Researcher: A phenylalanine on an exposed strand marks the binding site of this bacterial DUF3303 domain-containing protein.

The target is: MYFMNICTWSPEDEKEVEKRRANWKWPKGVNVICEFIDLQGCRAINVIEADASGLIASRKSWIDVMLFETFPVHPFGASKDLLKK

The starting 91-residue minibinder is: SRFKLYFNADFKEMDVEELRRLKRKFRPRNVSVLIVWEDGAYHVDVGLARTNRFINILVKDNVADVVIKGEADEDLIEEAIRDVLRFIFSN

The two are predicted to dock like this:
Amino acid sequence: MYFMNICTWSPEDEKEVEKRRANWKWPKGVNVICEFIDLQGCRAINVIEADASGLIASRKSWIDVMLFETFPVHPFGASKDLLKK
Amino acid sequence: SRFKLYFNADFKEMDVEELRRLKRKFRPRNVSVLIVWEDGAYHVDVGLARTNRFINILVKDNVADVVIKGEADEDLIEEAIRDVLRFIFSN
Repeated sequence: MYFMNICTWSPEDEKEVEKRRANWKWPKGVNVICEFIDLQGCRAINVIEADASGLIASRKSWIDVMLFETFPVHPFGASKDLLKK
Repeated sequence: SRFKLYFNADFKEMDVEELRRLKRKFRPRNVSVLIVWEDGAYHVDVGLARTNRFINILVKDNVADVVIKGEADEDLIEEAIRDVLRFIFSN
């Protein structure tokens, strides 16, 4: 199942987030479709393909600094090619 | 801490508007609510931003298996658990 994650943090955590991301890896079994950082700061956006356990595991390292908006999505329009093997 | 809650109730039909209202209630209080239906179970994660505190709940059949990590804001945590379970069960 695909999930959209919108992650936000406070400005005082910006440097910590950057440093931690540089040394962090997605859990095994999580297929990262895309990952973006907001150039205006304090936000990152990703789409992943994962089961519920992989989704929850991916949040554990960040819960102390990040607020999450997470919801299921499905490939649509131009992104329908994700469904082709 | 970890404990189980037992229910004599059925799962409610998933209501997307109710789920959105639930998430919107907690977001201004720095609480991230995740509820996922997968393989006959609800997988719940409730995270308190700017803390190392979270709640995981696995709801399968009539049982909610609750794990709470970290020192909790007891009132906020209890409110979140109660609201999630009211979203899931018909009681």

Modeller: That is target F68, whose backbone hydrogen-bonds to binder R27 and S32. All structures and binding effects here are computational predictions, not experimental measurements. Each variant carries substitutions in the binder and is compared with the parent, the best design so far.

Researcher: What does K23->Y + L34->D do?

Modeller: Helical K23 hydrogen-bonds to the backbone of target T70, while strand residue L34 rests against target L55, R59 and T70. The variant ranks lower, with no reliable binding geometry. Burying a charge in place of leucine may be costly, but neither substitution is isolated.

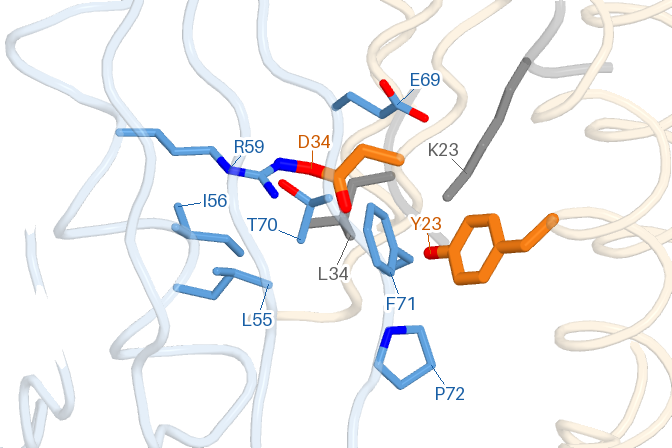
K23->Y + L34->D near target L55, R59 and T70, with old side chains gray, new ones orange and target residues blue. The close-ups each come from a single predicted structure, whose polar contacts are dashed; the text counts only contacts that most of the models share.

Researcher: And N30->F + W37->I?

Modeller: Loop residue N30 grazes target L67, and strand residue W37 grazes target M1. The pair is predicted to impair binding. Its placement is uncertain, and such marginal contacts do not explain the loss.

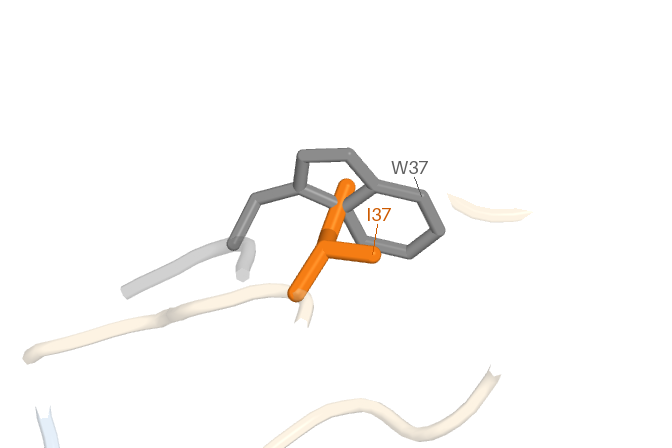
W37->I overlaid on the parent's pose, with no target residue close enough to draw.

Researcher: What about A49->M?

Modeller: A49 sits in a loop against target L67. Methionine scores below the parent and yields no dependable pose. Perhaps the loop, as arranged in this parent, accommodates it poorly.

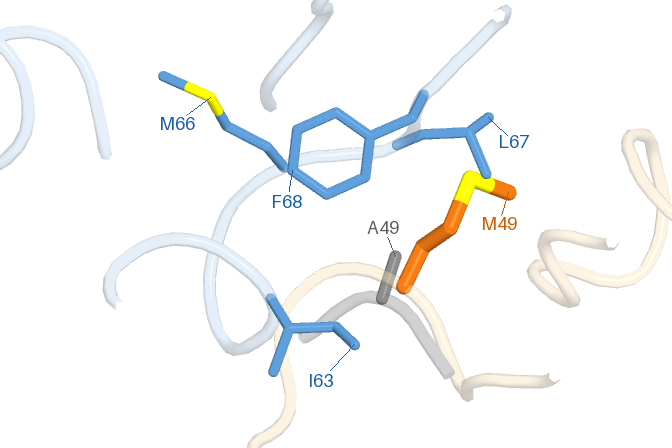
A49->M overlaid on the parent's pose, near target M66 and L67.

Researcher: How does G47->F fare?

Modeller: G47, on the third strand, only brushes target I63. Phenylalanine is expected to hurt. Its contacts are unresolved, but a ring may crowd a spot that held no side chain.

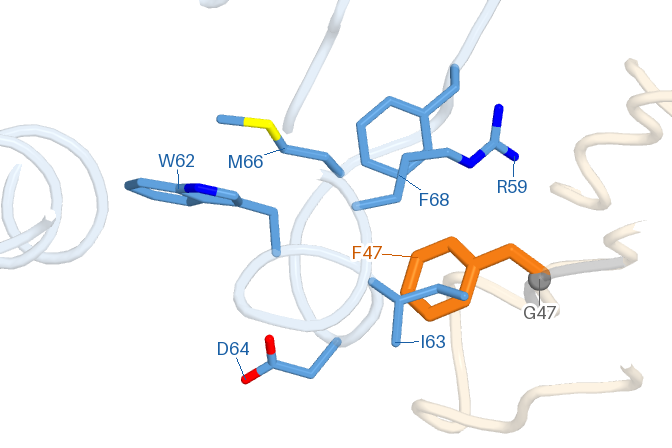
G47->F overlaid on the parent's pose, near target R59, I63 and F68.

Researcher: What happens with N30->D?

Modeller: N30 has just that glancing contact with target L67, yet aspartate ranks lower. No clear pose emerges, so a penalty from the added charge is only a guess.

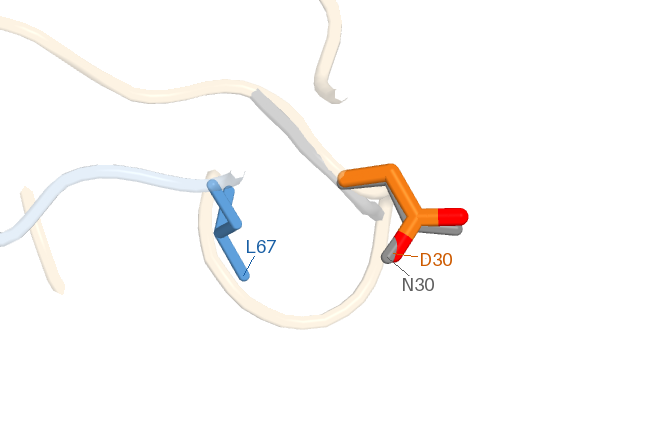
N30->D overlaid on the parent's pose, beside target L67.

Researcher: And R27->H?

Modeller: From the first helix, R27 lies against target L67, hydrogen-bonds to the F68 backbone and forms a salt bridge with E69. Histidine is predicted to diminish binding. The complex is poorly defined, plausibly because histidine is shorter and mostly uncharged.

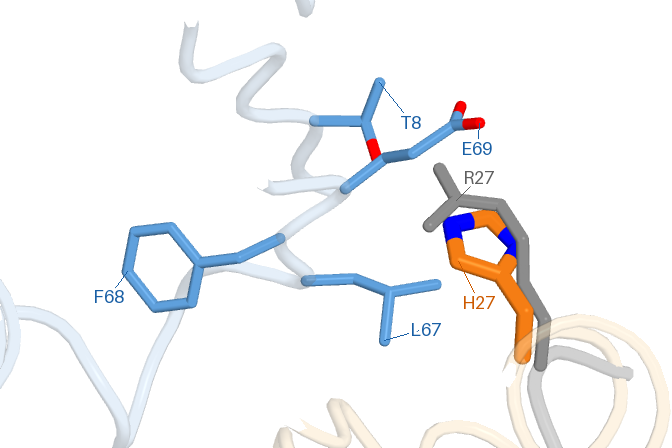
R27->H near target T8, L67, F68 and E69.

Researcher: What of K23->L + A49->W?

Modeller: K23 bonds to the target's T70 backbone, and A49 touches its L67. This variant scores below the parent, without a trustworthy pose. Leucine's side chain cannot hydrogen-bond and tryptophan may crowd the loop; either could be responsible.

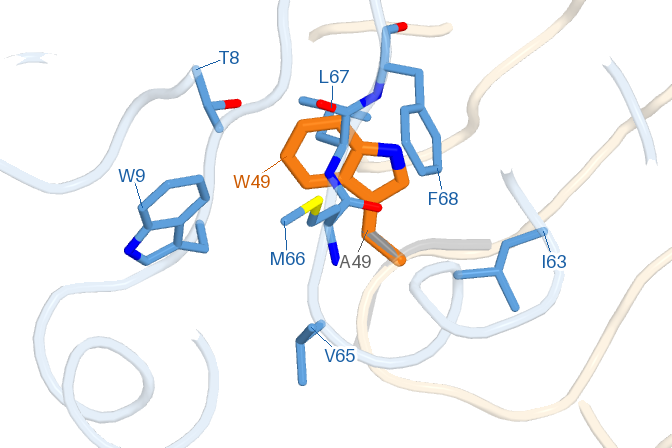
A49->W overlaid on the parent's pose, near target V65, M66 and L67.

Researcher: How about R27->W?

Modeller: This replaces the arginine spanning target L67, F68 and E69, and is expected to hurt. The docking is uncertain. Tryptophan offers bulk, but presumably cannot stand in for a flexible, charged hydrogen-bond donor.

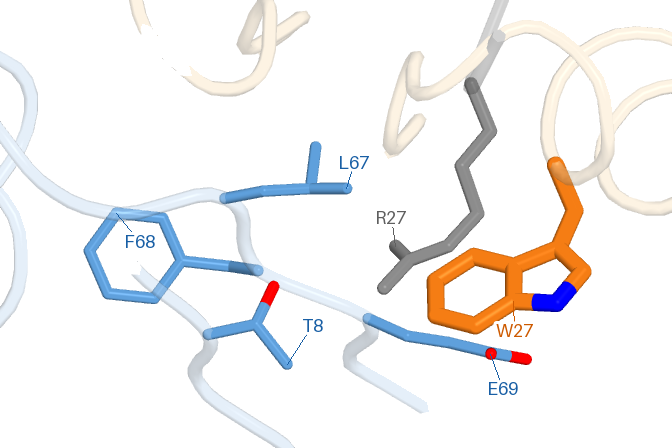
R27->W beside target L67, F68 and E69.

Researcher: And R27->L?

Modeller: The same arginine contacts are at stake, and leucine also ranks lower, with no settled pose. Together, these replacements suggest that packing alone is insufficient and that arginine's reach and polar tip matter.

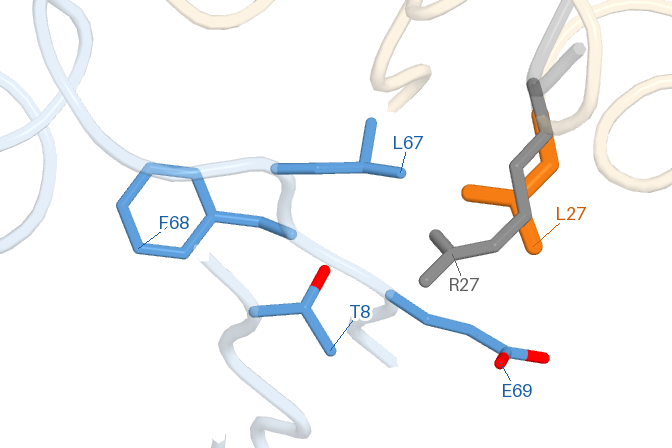
R27->L with target T8, L67, F68 and E69.

Researcher: What does A49->G + N52->S do?

Modeller: A49 leans on target L67, while N52, on the fourth strand, skims target D64. The combination is predicted to impair binding and cannot be placed reliably. Losing alanine's methyl may loosen the loop, though serine's share is unknown.

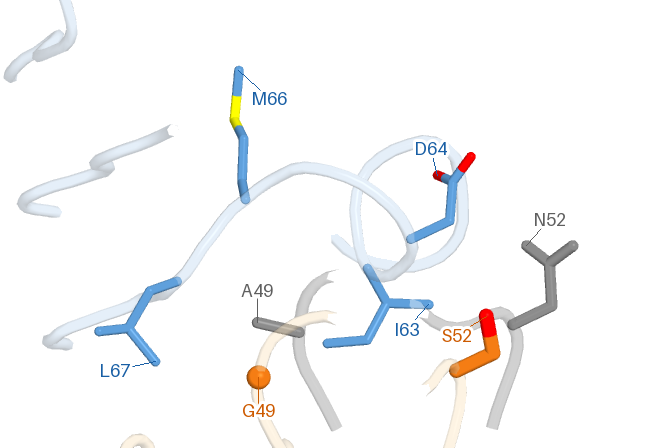
A49->G + N52->S near target D64 and L67.

Researcher: And N52->G?

Modeller: N52 makes only that light contact with target D64. Glycine ranks higher, and this variant becomes the parent. G52 brushes target I63 and D64, while binder A49 loses its packing against L67 and binder T51 its backbone bond to D64. These contacts do not explain the gain; glycine may ease backbone strain beside the loop.

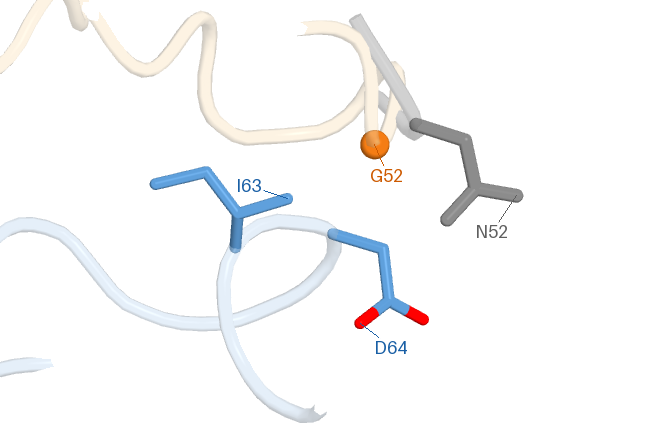
N52->G beside target I63 and D64.

Researcher: What about L48->F + A49->K?

Modeller: Strand residue L48 grazes target I63, and A49 now only skims target I63, D64, M66 and L67. The pair is predicted to boost binding greatly, and both substitutions carry forward. F48 remains marginal, but K49 hydrogen-bonds to target S10 and lies along V65, M66 and L67. Binder R27 also gains a hydrogen bond to target T8. Lysine's hydrocarbon stem and polar tip seem well matched here, although its effect is not separated from that of F48.

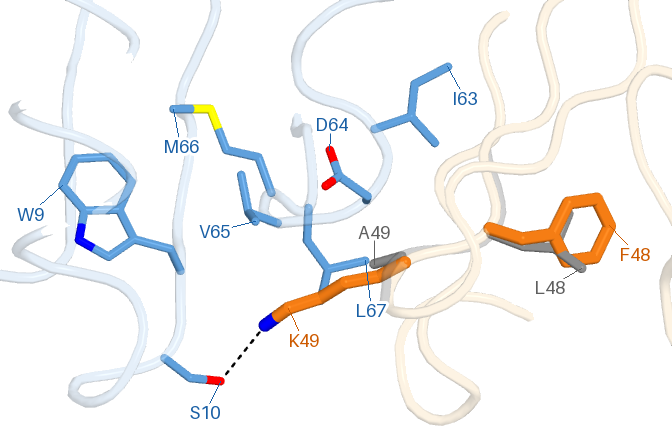
L48->F + A49->K near target S10, I63, V65, M66 and L67.

Researcher: How does R53->A compare?

Modeller: R53, on the fourth strand, scarcely reaches target I63. Alanine scores above the parent and is kept. Its contact with I63 is also faint, so the interface offers no clear explanation.

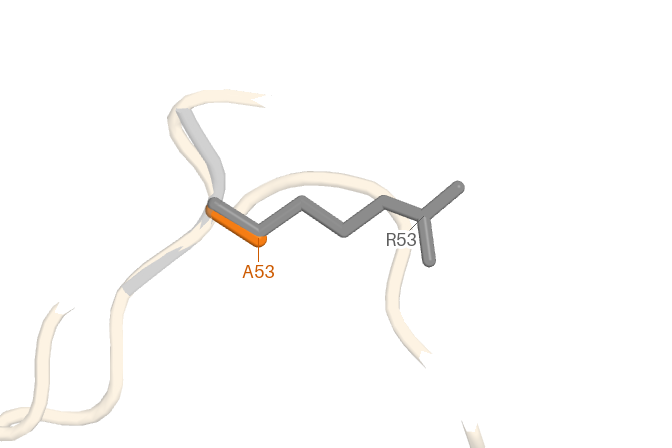
R53->A, with no target residue close enough to draw.

Researcher: And S32->N + R50->K?

Modeller: Strand residue S32 touches target F68 and bonds to its backbone; loop residue R50 pairs backbone to backbone with target D64. The variant ranks about level, so the parent stays. N32 keeps the F68 contacts, adding a bond to the target's M66 backbone and packing against L67, while K50 retains the D64 bond. Binder V36 gains packing with target A52, but binder K49 loses it with M66. These shifts may offset one another.

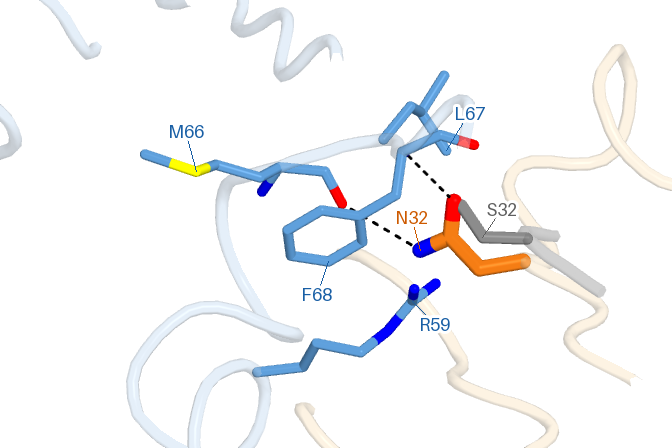
S32->N near target M66, L67 and F68.

Researcher: What does H43->F + D73->P do?

Modeller: H43, on the third strand, rests on target A52, and loop residue D73 has no persistent target contact. Predicted binding is essentially unchanged, and neither is kept. F43 still meets A52, as binder V36 now does, while P73 makes no lasting contact. Either ring apparently serves at position 43.

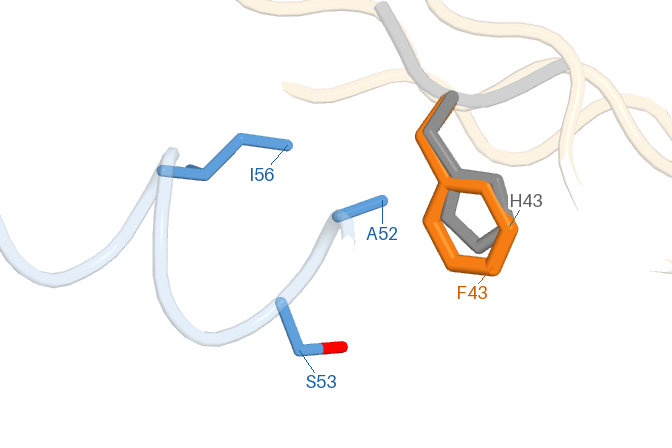
H43->F near target A52, S53 and I56.

Researcher: And D45->A + A53->G?

Modeller: D45, on the third strand, lies against target I56 and forms a salt bridge with R59; A53 grazes target I63. The variant ranks far lower and is dropped. No credible pose remains. Losing the salt bridge is a likely cause, but glycine could also destabilize the fourth strand.

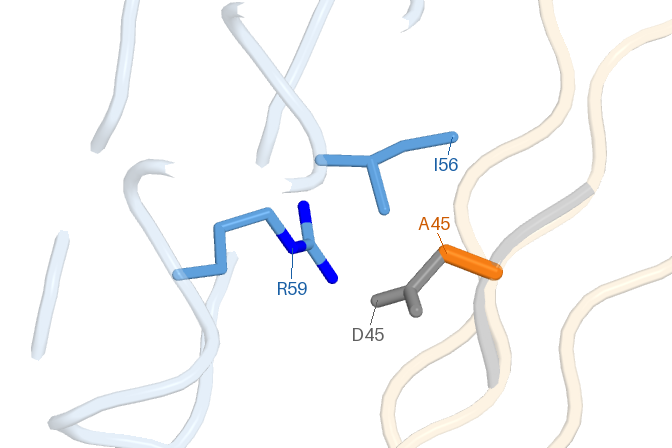
D45->A overlaid on the parent's pose, beside target I56 and R59.

Researcher: Which design ranks highest overall?

Modeller: The one carrying L48->F + A49->K + N52->G + R53->A, which scores far above the start and has a confidently predicted interface.

Its sequence is: SRFKLYFNADFKEMDVEELRRLKRKFRPRNVSVLIVWEDGAYHVDVGFKRTGAFINILVKDNVADVVIKGEADEDLIEEAIRDVLRFIFSN

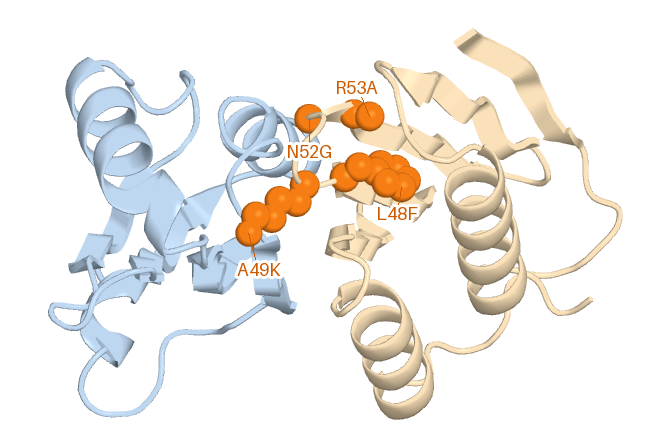
The final complex, with the target pale blue, the binder pale orange and side chains that differ from the start as orange spheres.

Researcher: What does this target want from a binder?

Modeller: The predictions favor hydrogen bonds to its exposed strand backbone, from binder K23 to T70 and from binder R27 and S32 to F68. Arginine at 27 is the best supported, outranking histidine, tryptophan and leucine.

Along the target's helix, the favored design keeps hydrophobic L34 against L55, acidic D45 against R59, and E38 and a ring at 43 against A52. Nonpolar binder V36 and F54 cover target F3 and I63, respectively, though they and E38 are never varied. Facing the target's loop, the predictions favor lysine at 49 together with phenylalanine at 48, a backbone bond from position 50, glycine at 52 and alanine at 53.

They argue against replacing R27, against phenylalanine at 47 or aspartate at 30, and against methionine at 49 in the starting loop. Charging position 34 or removing the acid at 45 also looks risky, though that evidence comes only from paired substitutions.